Student: What is the target?

Tutor: It is a RelE family toxin from a Bacteroidota toxin-antitoxin system, possibly just one domain of the protein. The site combines strands and loops with an early helix and the C-terminal helix.

Student: The target sequence is: MKEIRVVYKTPQFEAFYASLPVKVQTKFKYVIDVITTIYDVSTKFVKHLENTDLYEMRVSVGNNEYRTILFAVDKSNIIESTKIVLLNGFLKKSTKEYRKQIELAQSILKKLEQ

The starting design, a 90-residue minibinder, is: DEEAKELVKKVRELMESGKLDEETIESVIDILLRFLDDYDFEDFEKLLLEVIKEQPNPEYVRTLSLIIVTVEIRLRRREREKKKKKKKKQ

The two are predicted to dock like this:
Amino acid sequence: MKEIRVVYKTPQFEAFYASLPVKVQTKFKYVIDVITTIYDVSTKFVKHLENTDLYEMRVSVGNNEYRTILFAVDKSNIIESTKIVLLNGFLKKSTKEYRKQIELAQSILKKLEQ
Amino acid sequence: DEEAKELVKKVRELMESGKLDEETIESVIDILLRFLDDYDFEDFEKLLLEVIKEQPNPEYVRTLSLIIVTVEIRLRRREREKKKKKKKKQ
């Protein structure tokens, strides 16, 4: 059993990813691999955002907590989904910045849905 | 289907001859969405995935992949809106 989910990446995510140190990129690859290969993904890695159709992917490197907001294309429940889109990424620093990044991800999704 | 193959060829030509900018990408998506009014998305998705297999340039692969998923997202939104309208009528 190799891949059960396909992960698509927006240019916004790709730009964020390209800016990361290799050590952090390696951890992102690991978490993405978990999402693509494990059916019952632990909430350690992916958690639903209340009152939205979005999820957050969690990547921890040392004391830094990185986040990526994602959308399940083919199902409303990520566990059942086979197609995922990574909308953006950021280092979690403050509640205000966190809310701003969620709003950015929502606007990216709206543009995709036009 | 001959029409589907011709459309895929035009998409490839646009991607190779033009910029991979937002305007070009949206033009390709608009063309695909109009074409898919008459064709099954799953059959067309298979043809586009074959184009992706032929591309050695990872940037074109990422762009084509984004186009495919964007078309699917928009088609699924249209389907949800159609179901909402049917429920209101019933």

How do they meet?

Tutor: Mostly through the binder's fourth helix, which runs from the target's Tyr8, Pro11 and Glu14, past Val73 and Lys83, to Leu112 and Glu113. All structures and binding effects here are computed, with no binder made or tested.

Student: The binder's Arg62 rests against the target's Glu14. What does Arg62Gln do?

Tutor: It ranks about the same, so the start remains the running best. Gln62 still meets Glu14 and hydrogen-bonds to the target's Lys9 backbone. A positive charge seems dispensable here.

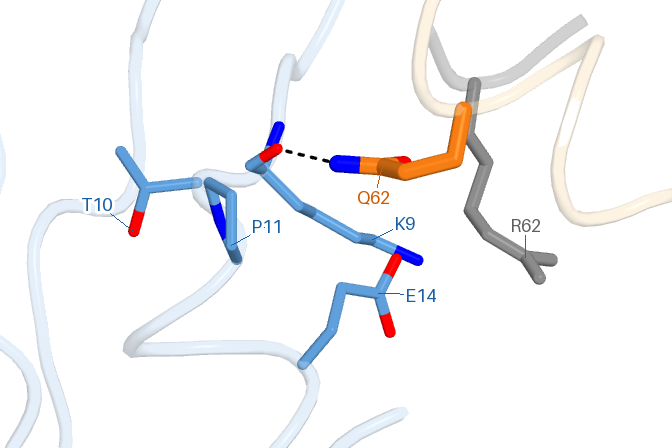
Arg62Gln near the target's Lys9, Pro11 and Glu14, with the old side chain gray, the new one orange and target residues blue. Throughout, dashed lines are the polar contacts of just the one model drawn; the discussion ignores those that don't recur across predictions.

Student: And Lys89Pro? That binder lysine has no lasting target contact.

Tutor: Computed binding is essentially unchanged, and the edit is not kept. Proline makes no stable contact either, and so near the chain's end it probably has little helix to disrupt.

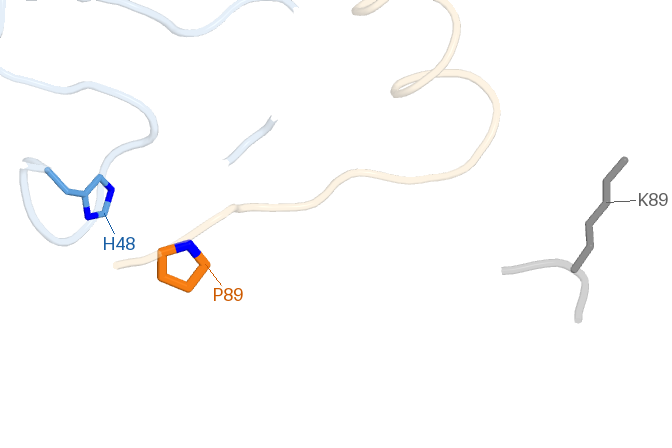
Lys89Pro with the target's His48, the old binder overlaid on the new pose.

Student: What about Glu26Gly, where the binder's second helix grazes the target's Gln114?

Tutor: The predicted effect is negative. That contact goes, as does the salt bridge from binder Glu22 to target Lys111. Flexible glycine may loosen the helix carrying both residues.

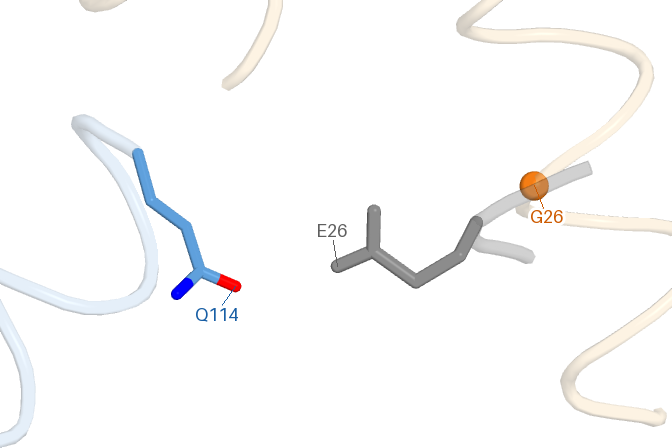
Glu26Gly beside the target's Gln114.

Student: Next is Thr70Tyr/Arg76Ile. Binder Thr70 lies against target Leu112, and Arg76 against target Val73 and Asp74.

Tutor: This variant ranks far lower, with no reliable placement on the target. Tyrosine may be too large, or isoleucine may suit the acidic Asp74 poorly, but the effects cannot be separated.

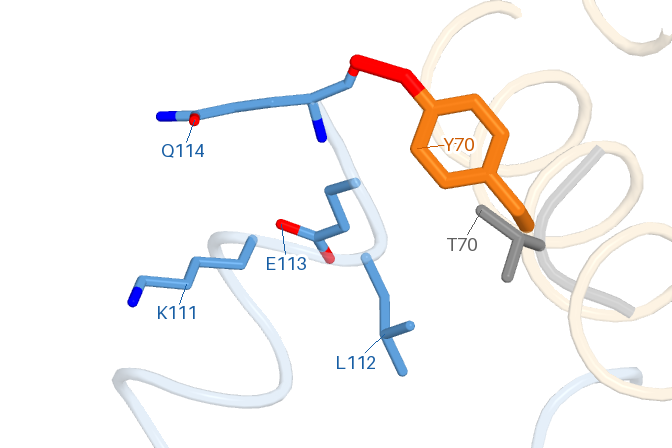
Thr70Tyr with the target's Lys111, Leu112, Glu113 and Gln114.

Student: How about Glu45Tyr/Ser65Leu/Arg77Gln? Binder Glu45 pairs with target Lys83, Ser65 sits on target Tyr8, and Arg77 hydrogen-bonds to the target's Glu113 backbone.

Tutor: Computed binding drops sharply, and the pose is too uncertain to read. Losing charges that complement the target could matter, as could extra bulk beside Tyr8.

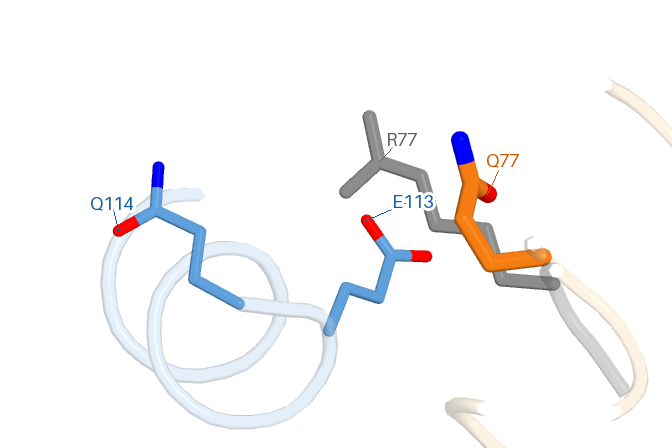
Arg77Gln near the target's Glu113 and Gln114.

Student: Binder Ile68 has no consistent contact with the target. What happens with Ile68Leu?

Tutor: It is expected to enhance affinity and becomes the running best. Leu68 lightly touches the target's Tyr8. Leucine branches farther from the backbone and suits helices better, so both reach and helix stability may contribute.

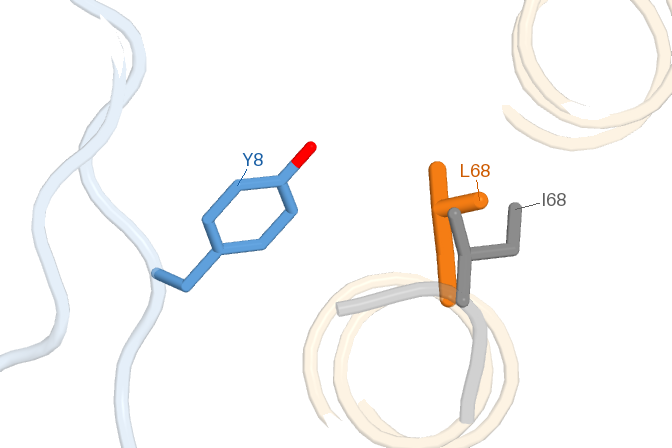
Ile68Leu beside the target's Tyr8.

Student: Then comes Phe41Leu/Leu68Phe/Arg77Gln. Binder Phe41 brushes target Lys83, Leu68 brushes target Tyr8, and Arg77 leans on target Glu113.

Tutor: It ranks lower than the running best. Both light contacts disappear, while Gln77 stays against Glu113. Binder Val69 and Ile73 gain contacts with target Val73 and Phe71, respectively, evidently without compensating. No single edit can be blamed.

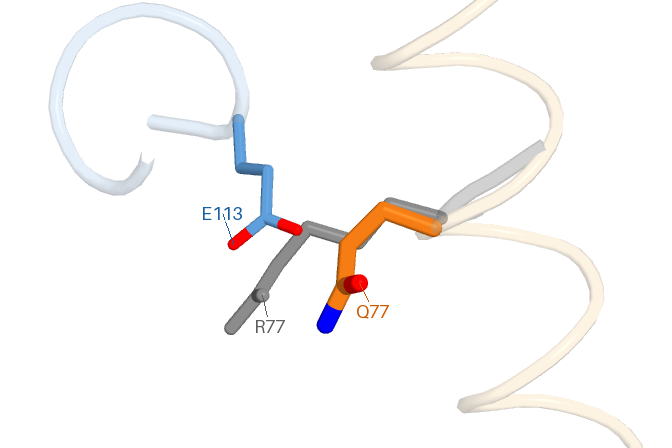
Arg77Gln beside the target's Glu113.

Student: What of Phe41Arg/Leu66Val/Ile73Tyr? Binder Phe41 skims target Lys83, Leu66 covers target Pro11, and Ile73 sits among target Val73, Leu112 and Glu113.

Tutor: By the model, it is much less likely to bind, and no dependable pose emerges. Arginine could repel Lys83, valine might fall short of Pro11, and tyrosine might overfill a largely hydrophobic patch.

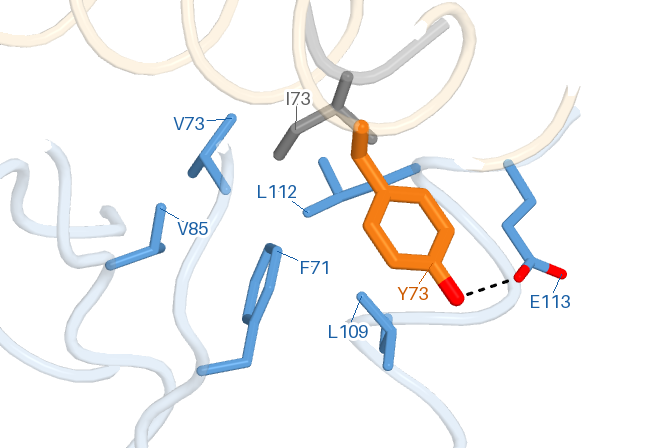
Ile73Tyr with the target's Phe71, Val73, Val85, Leu109, Leu112 and Glu113.

Student: And Arg62Gln with Leu68 in place? The binder's arginine still lies against target Glu14.

Tutor: The predicted effect is about neutral, so Arg62 stays. Gln62 bonds to the target's Lys9 backbone but leaves Glu14, and binder Ile73 picks up target Phe71. The gains and loss may roughly cancel.

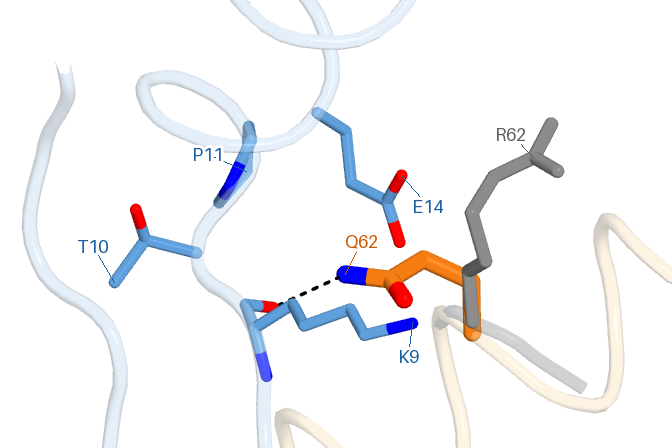
Arg62Gln with the target's Lys9, Thr10, Pro11 and Glu14.

Student: What does Ser65Tyr/Arg80His do? Binder Ser65 touches target Tyr8, and Arg80 now forms a salt bridge with target Glu113.

Tutor: Computed binding goes down steeply. Tyr65 still meets Tyr8, but His80 loses the bridge, and binder Val69 parts from target Val85. The large ring may wedge the helix away, and histidine, shorter and mostly neutral, is probably a poor substitute for arginine.

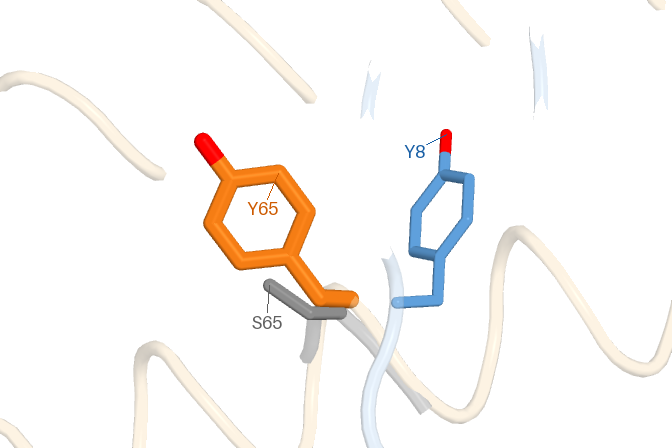
Ser65Tyr beside the target's Tyr8.

Student: Next, Glu22Tyr/Glu72Phe/Arg80His. These binder residues form salt bridges with the target's Lys111, Lys83 and Glu113, in that order, and Glu72 also touches target Val73.

Tutor: It is expected to reduce affinity greatly, and its placement is uncertain. Each edit removes a complementary charge, which plausibly explains the drop without showing which matters most.

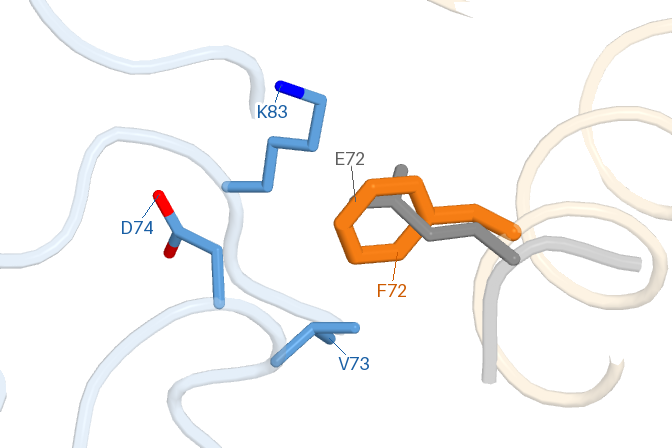
Glu72Phe near the target's Val73, Asp74 and Lys83.

Student: How does Ile73Phe/Arg76Lys/Arg77His fare? Binder Ile73 meets target Val73, Leu112 and Glu113, Arg76 meets target Val73 and Asp74, and Arg77 meets target Glu113.

Tutor: It ranks far lower, without a trustworthy pose. Both variants with a ring at binder position 73 do badly, hinting at limited room, though each carries other edits. Here the arginines' reach and hydrogen-bonding groups could also be missed.

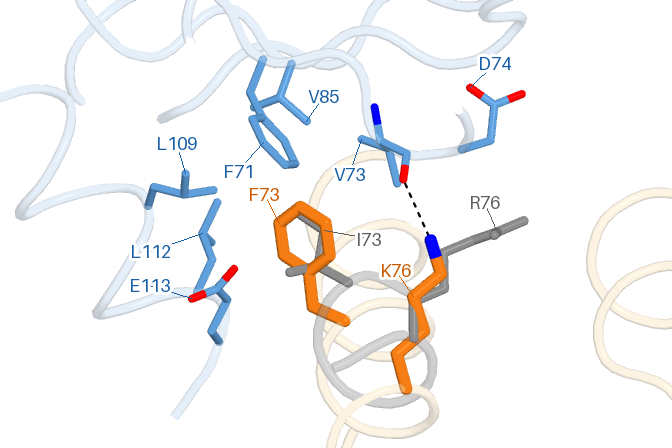
Ile73Phe/Arg76Lys with the target's Phe71, Val73, Asp74, Leu112 and Glu113.

Student: And Glu22Pro/Arg74Leu/Arg76Leu? Binder Glu22 pairs with target Lys111, and Arg76 lies on target Val73 and Asp74. Arg74 rests along the target's last residues, hydrogen-bonding to the Lys111 and Leu112 backbone.

Tutor: The predicted effect is strongly negative, and the model settles on no clear arrangement. Leucine's side chain cannot donate those hydrogen bonds, and proline may disturb the binder's second helix.

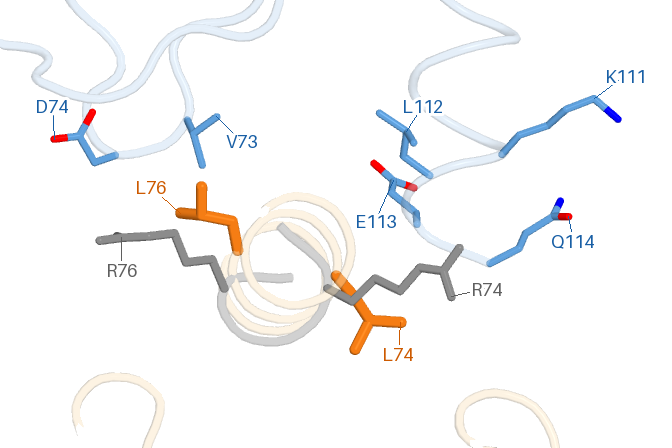
Arg74Leu/Arg76Leu with the target's Val73, Asp74, Lys111, Leu112 and Glu113.

Student: What about Ser65Gly/Val71Ala? Binder Ser65 sits on target Tyr8, while Val71 has no regular target contact.

Tutor: Computed binding goes down. Gly65 only grazes Tyr8, and Ala71 stays off the interface. Contacts appear elsewhere, including a salt bridge from binder Arg62 to target Glu14. Weaker packing on Tyr8 or a less stable binder may outweigh them.

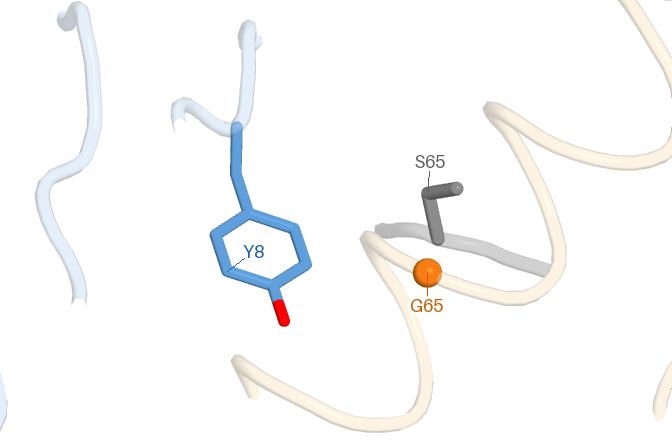
Ser65Gly beside the target's Tyr8.

Student: Binder Phe41 makes only glancing contact with target Lys83. What does Phe41Ile do alone?

Tutor: It makes the design much less likely to bind, by the model. Ile41 no longer reaches Lys83, but so faint a contact hardly explains the drop. The ring may help support the binder's own helices.

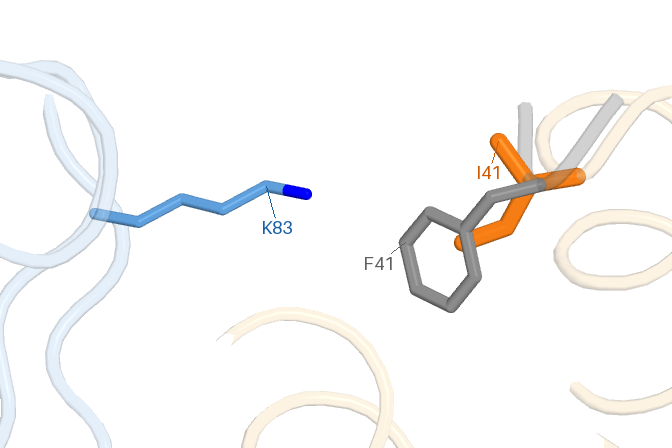
Phe41Ile near the target's Lys83.

Student: Then Glu45Tyr/Ser65Leu/Arg74Gly? Binder Glu45 bridges to target Lys83, Ser65 touches target Tyr8, and Arg74 bonds to the target's Lys111 and Leu112 backbone.

Tutor: Computed binding falls a long way, leaving no credible pose. Glu45Tyr/Ser65Leu appeared in an earlier large drop, so that pair is suspect, though glycine also removes Arg74's side-chain bonds.

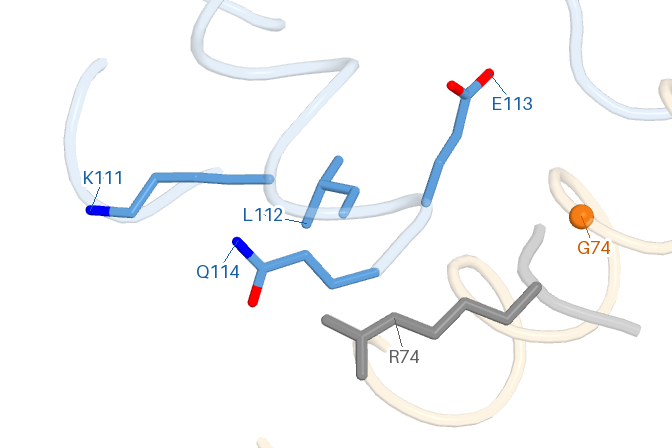
Arg74Gly with the target's Lys111, Leu112, Glu113 and Gln114.

Student: How about Arg12Val/Arg62Gln? Binder Arg12, in the first helix, has no persistent target contact, and Arg62 rests on target Glu14.

Tutor: This ranks higher, and both edits enter the running best. Gln62 bonds to the target's Lys9 backbone and keeps Glu14, while binder Val69 loses target Val85. Arg62Gln alone changed little, which points to Arg12Val or the combination. Val12 stays off the interface, so the contacts do not explain the gain.

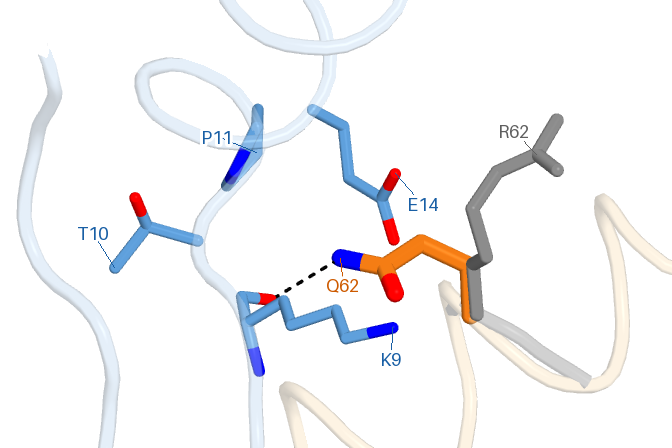
Arg62Gln near the target's Lys9, Thr10, Pro11 and Glu14.

Student: And Glu13Asp/Phe41Tyr/Ile73Leu? Binder Glu13 has no stable target contact, Phe41 brushes target Lys83, and Ile73 touches target Val73, Leu112 and Glu113.

Tutor: The predicted effect is positive, and all are carried forward. Asp13 stays off the interface, and Tyr41 still brushes Lys83. Leu73 gives up Glu113 and nestles among the target's Phe71, Val73, Leu109 and Leu112. Binder Arg76 gains a hydrogen bond to the target's Val73 backbone, while Arg74 loses its bond to target Lys111. Leucine's more hydrophobic surroundings are a plausible cause, but no variant isolates it.

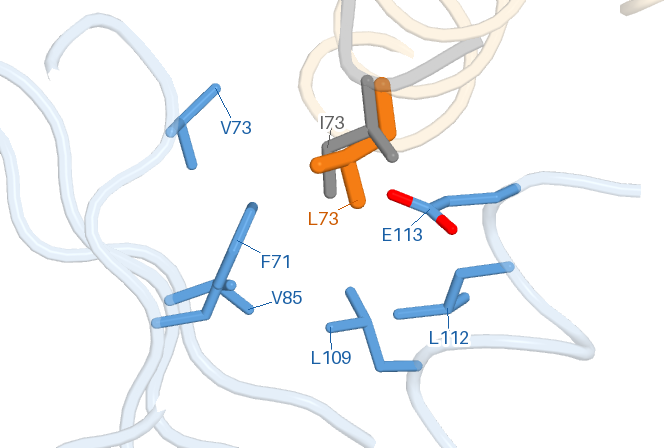
Ile73Leu among the target's Phe71, Val73, Val85, Leu109, Leu112 and Glu113.

Student: Which design is best overall?

Tutor: That one, carrying Arg12Val/Glu13Asp/Phe41Tyr/Arg62Gln/Ile68Leu/Ile73Leu. It ranks far higher than the start, and its interface is predicted with confidence.

Its sequence is: DEEAKELVKKVVDLMESGKLDEETIESVIDILLRFLDDYDYEDFEKLLLEVIKEQPNPEYVQTLSLILVTVELRLRRREREKKKKKKKKQ

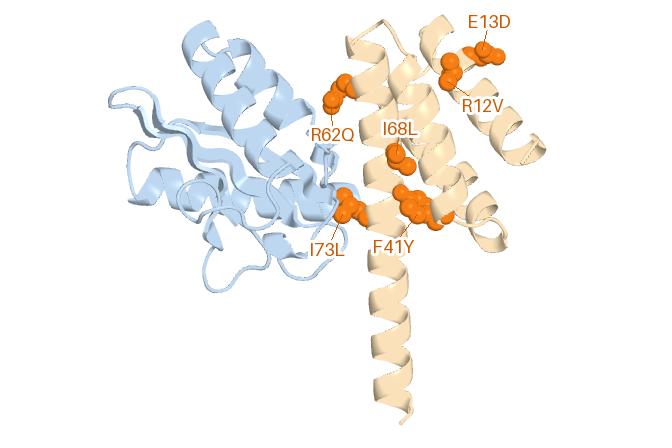
The final complex, with the target pale blue, the binder pale orange and side chains that differ from the start as orange spheres.

Student: So what does this target want from a binder?

Tutor: The predictions favor a helix with well-fitted aliphatic side chains: binder Leu73 in the target's Phe71, Val73, Leu109 and Leu112 patch, Leu66 on target Pro11, and Leu68 and Val69 beside a small Ser65 on target Tyr8. Glutamine or arginine serves at binder position 62.

Around these, they favor binder Glu45 and Glu72 facing target Lys83, Arg76 by target Val73 and Asp74, and Arg74, Arg77 and Arg80 along the target's C-terminus, bonding to its backbone or pairing with Glu113. An aromatic ring at binder position 41 also appears important.

They disfavor Phe41Ile and Glu26Gly even alone. With less certainty, because the edits came in groups, they argue against bulky residues at binder positions 65, 70 and 73, glycine at 65, and removing the charges that complement the target's lysines and Glu113.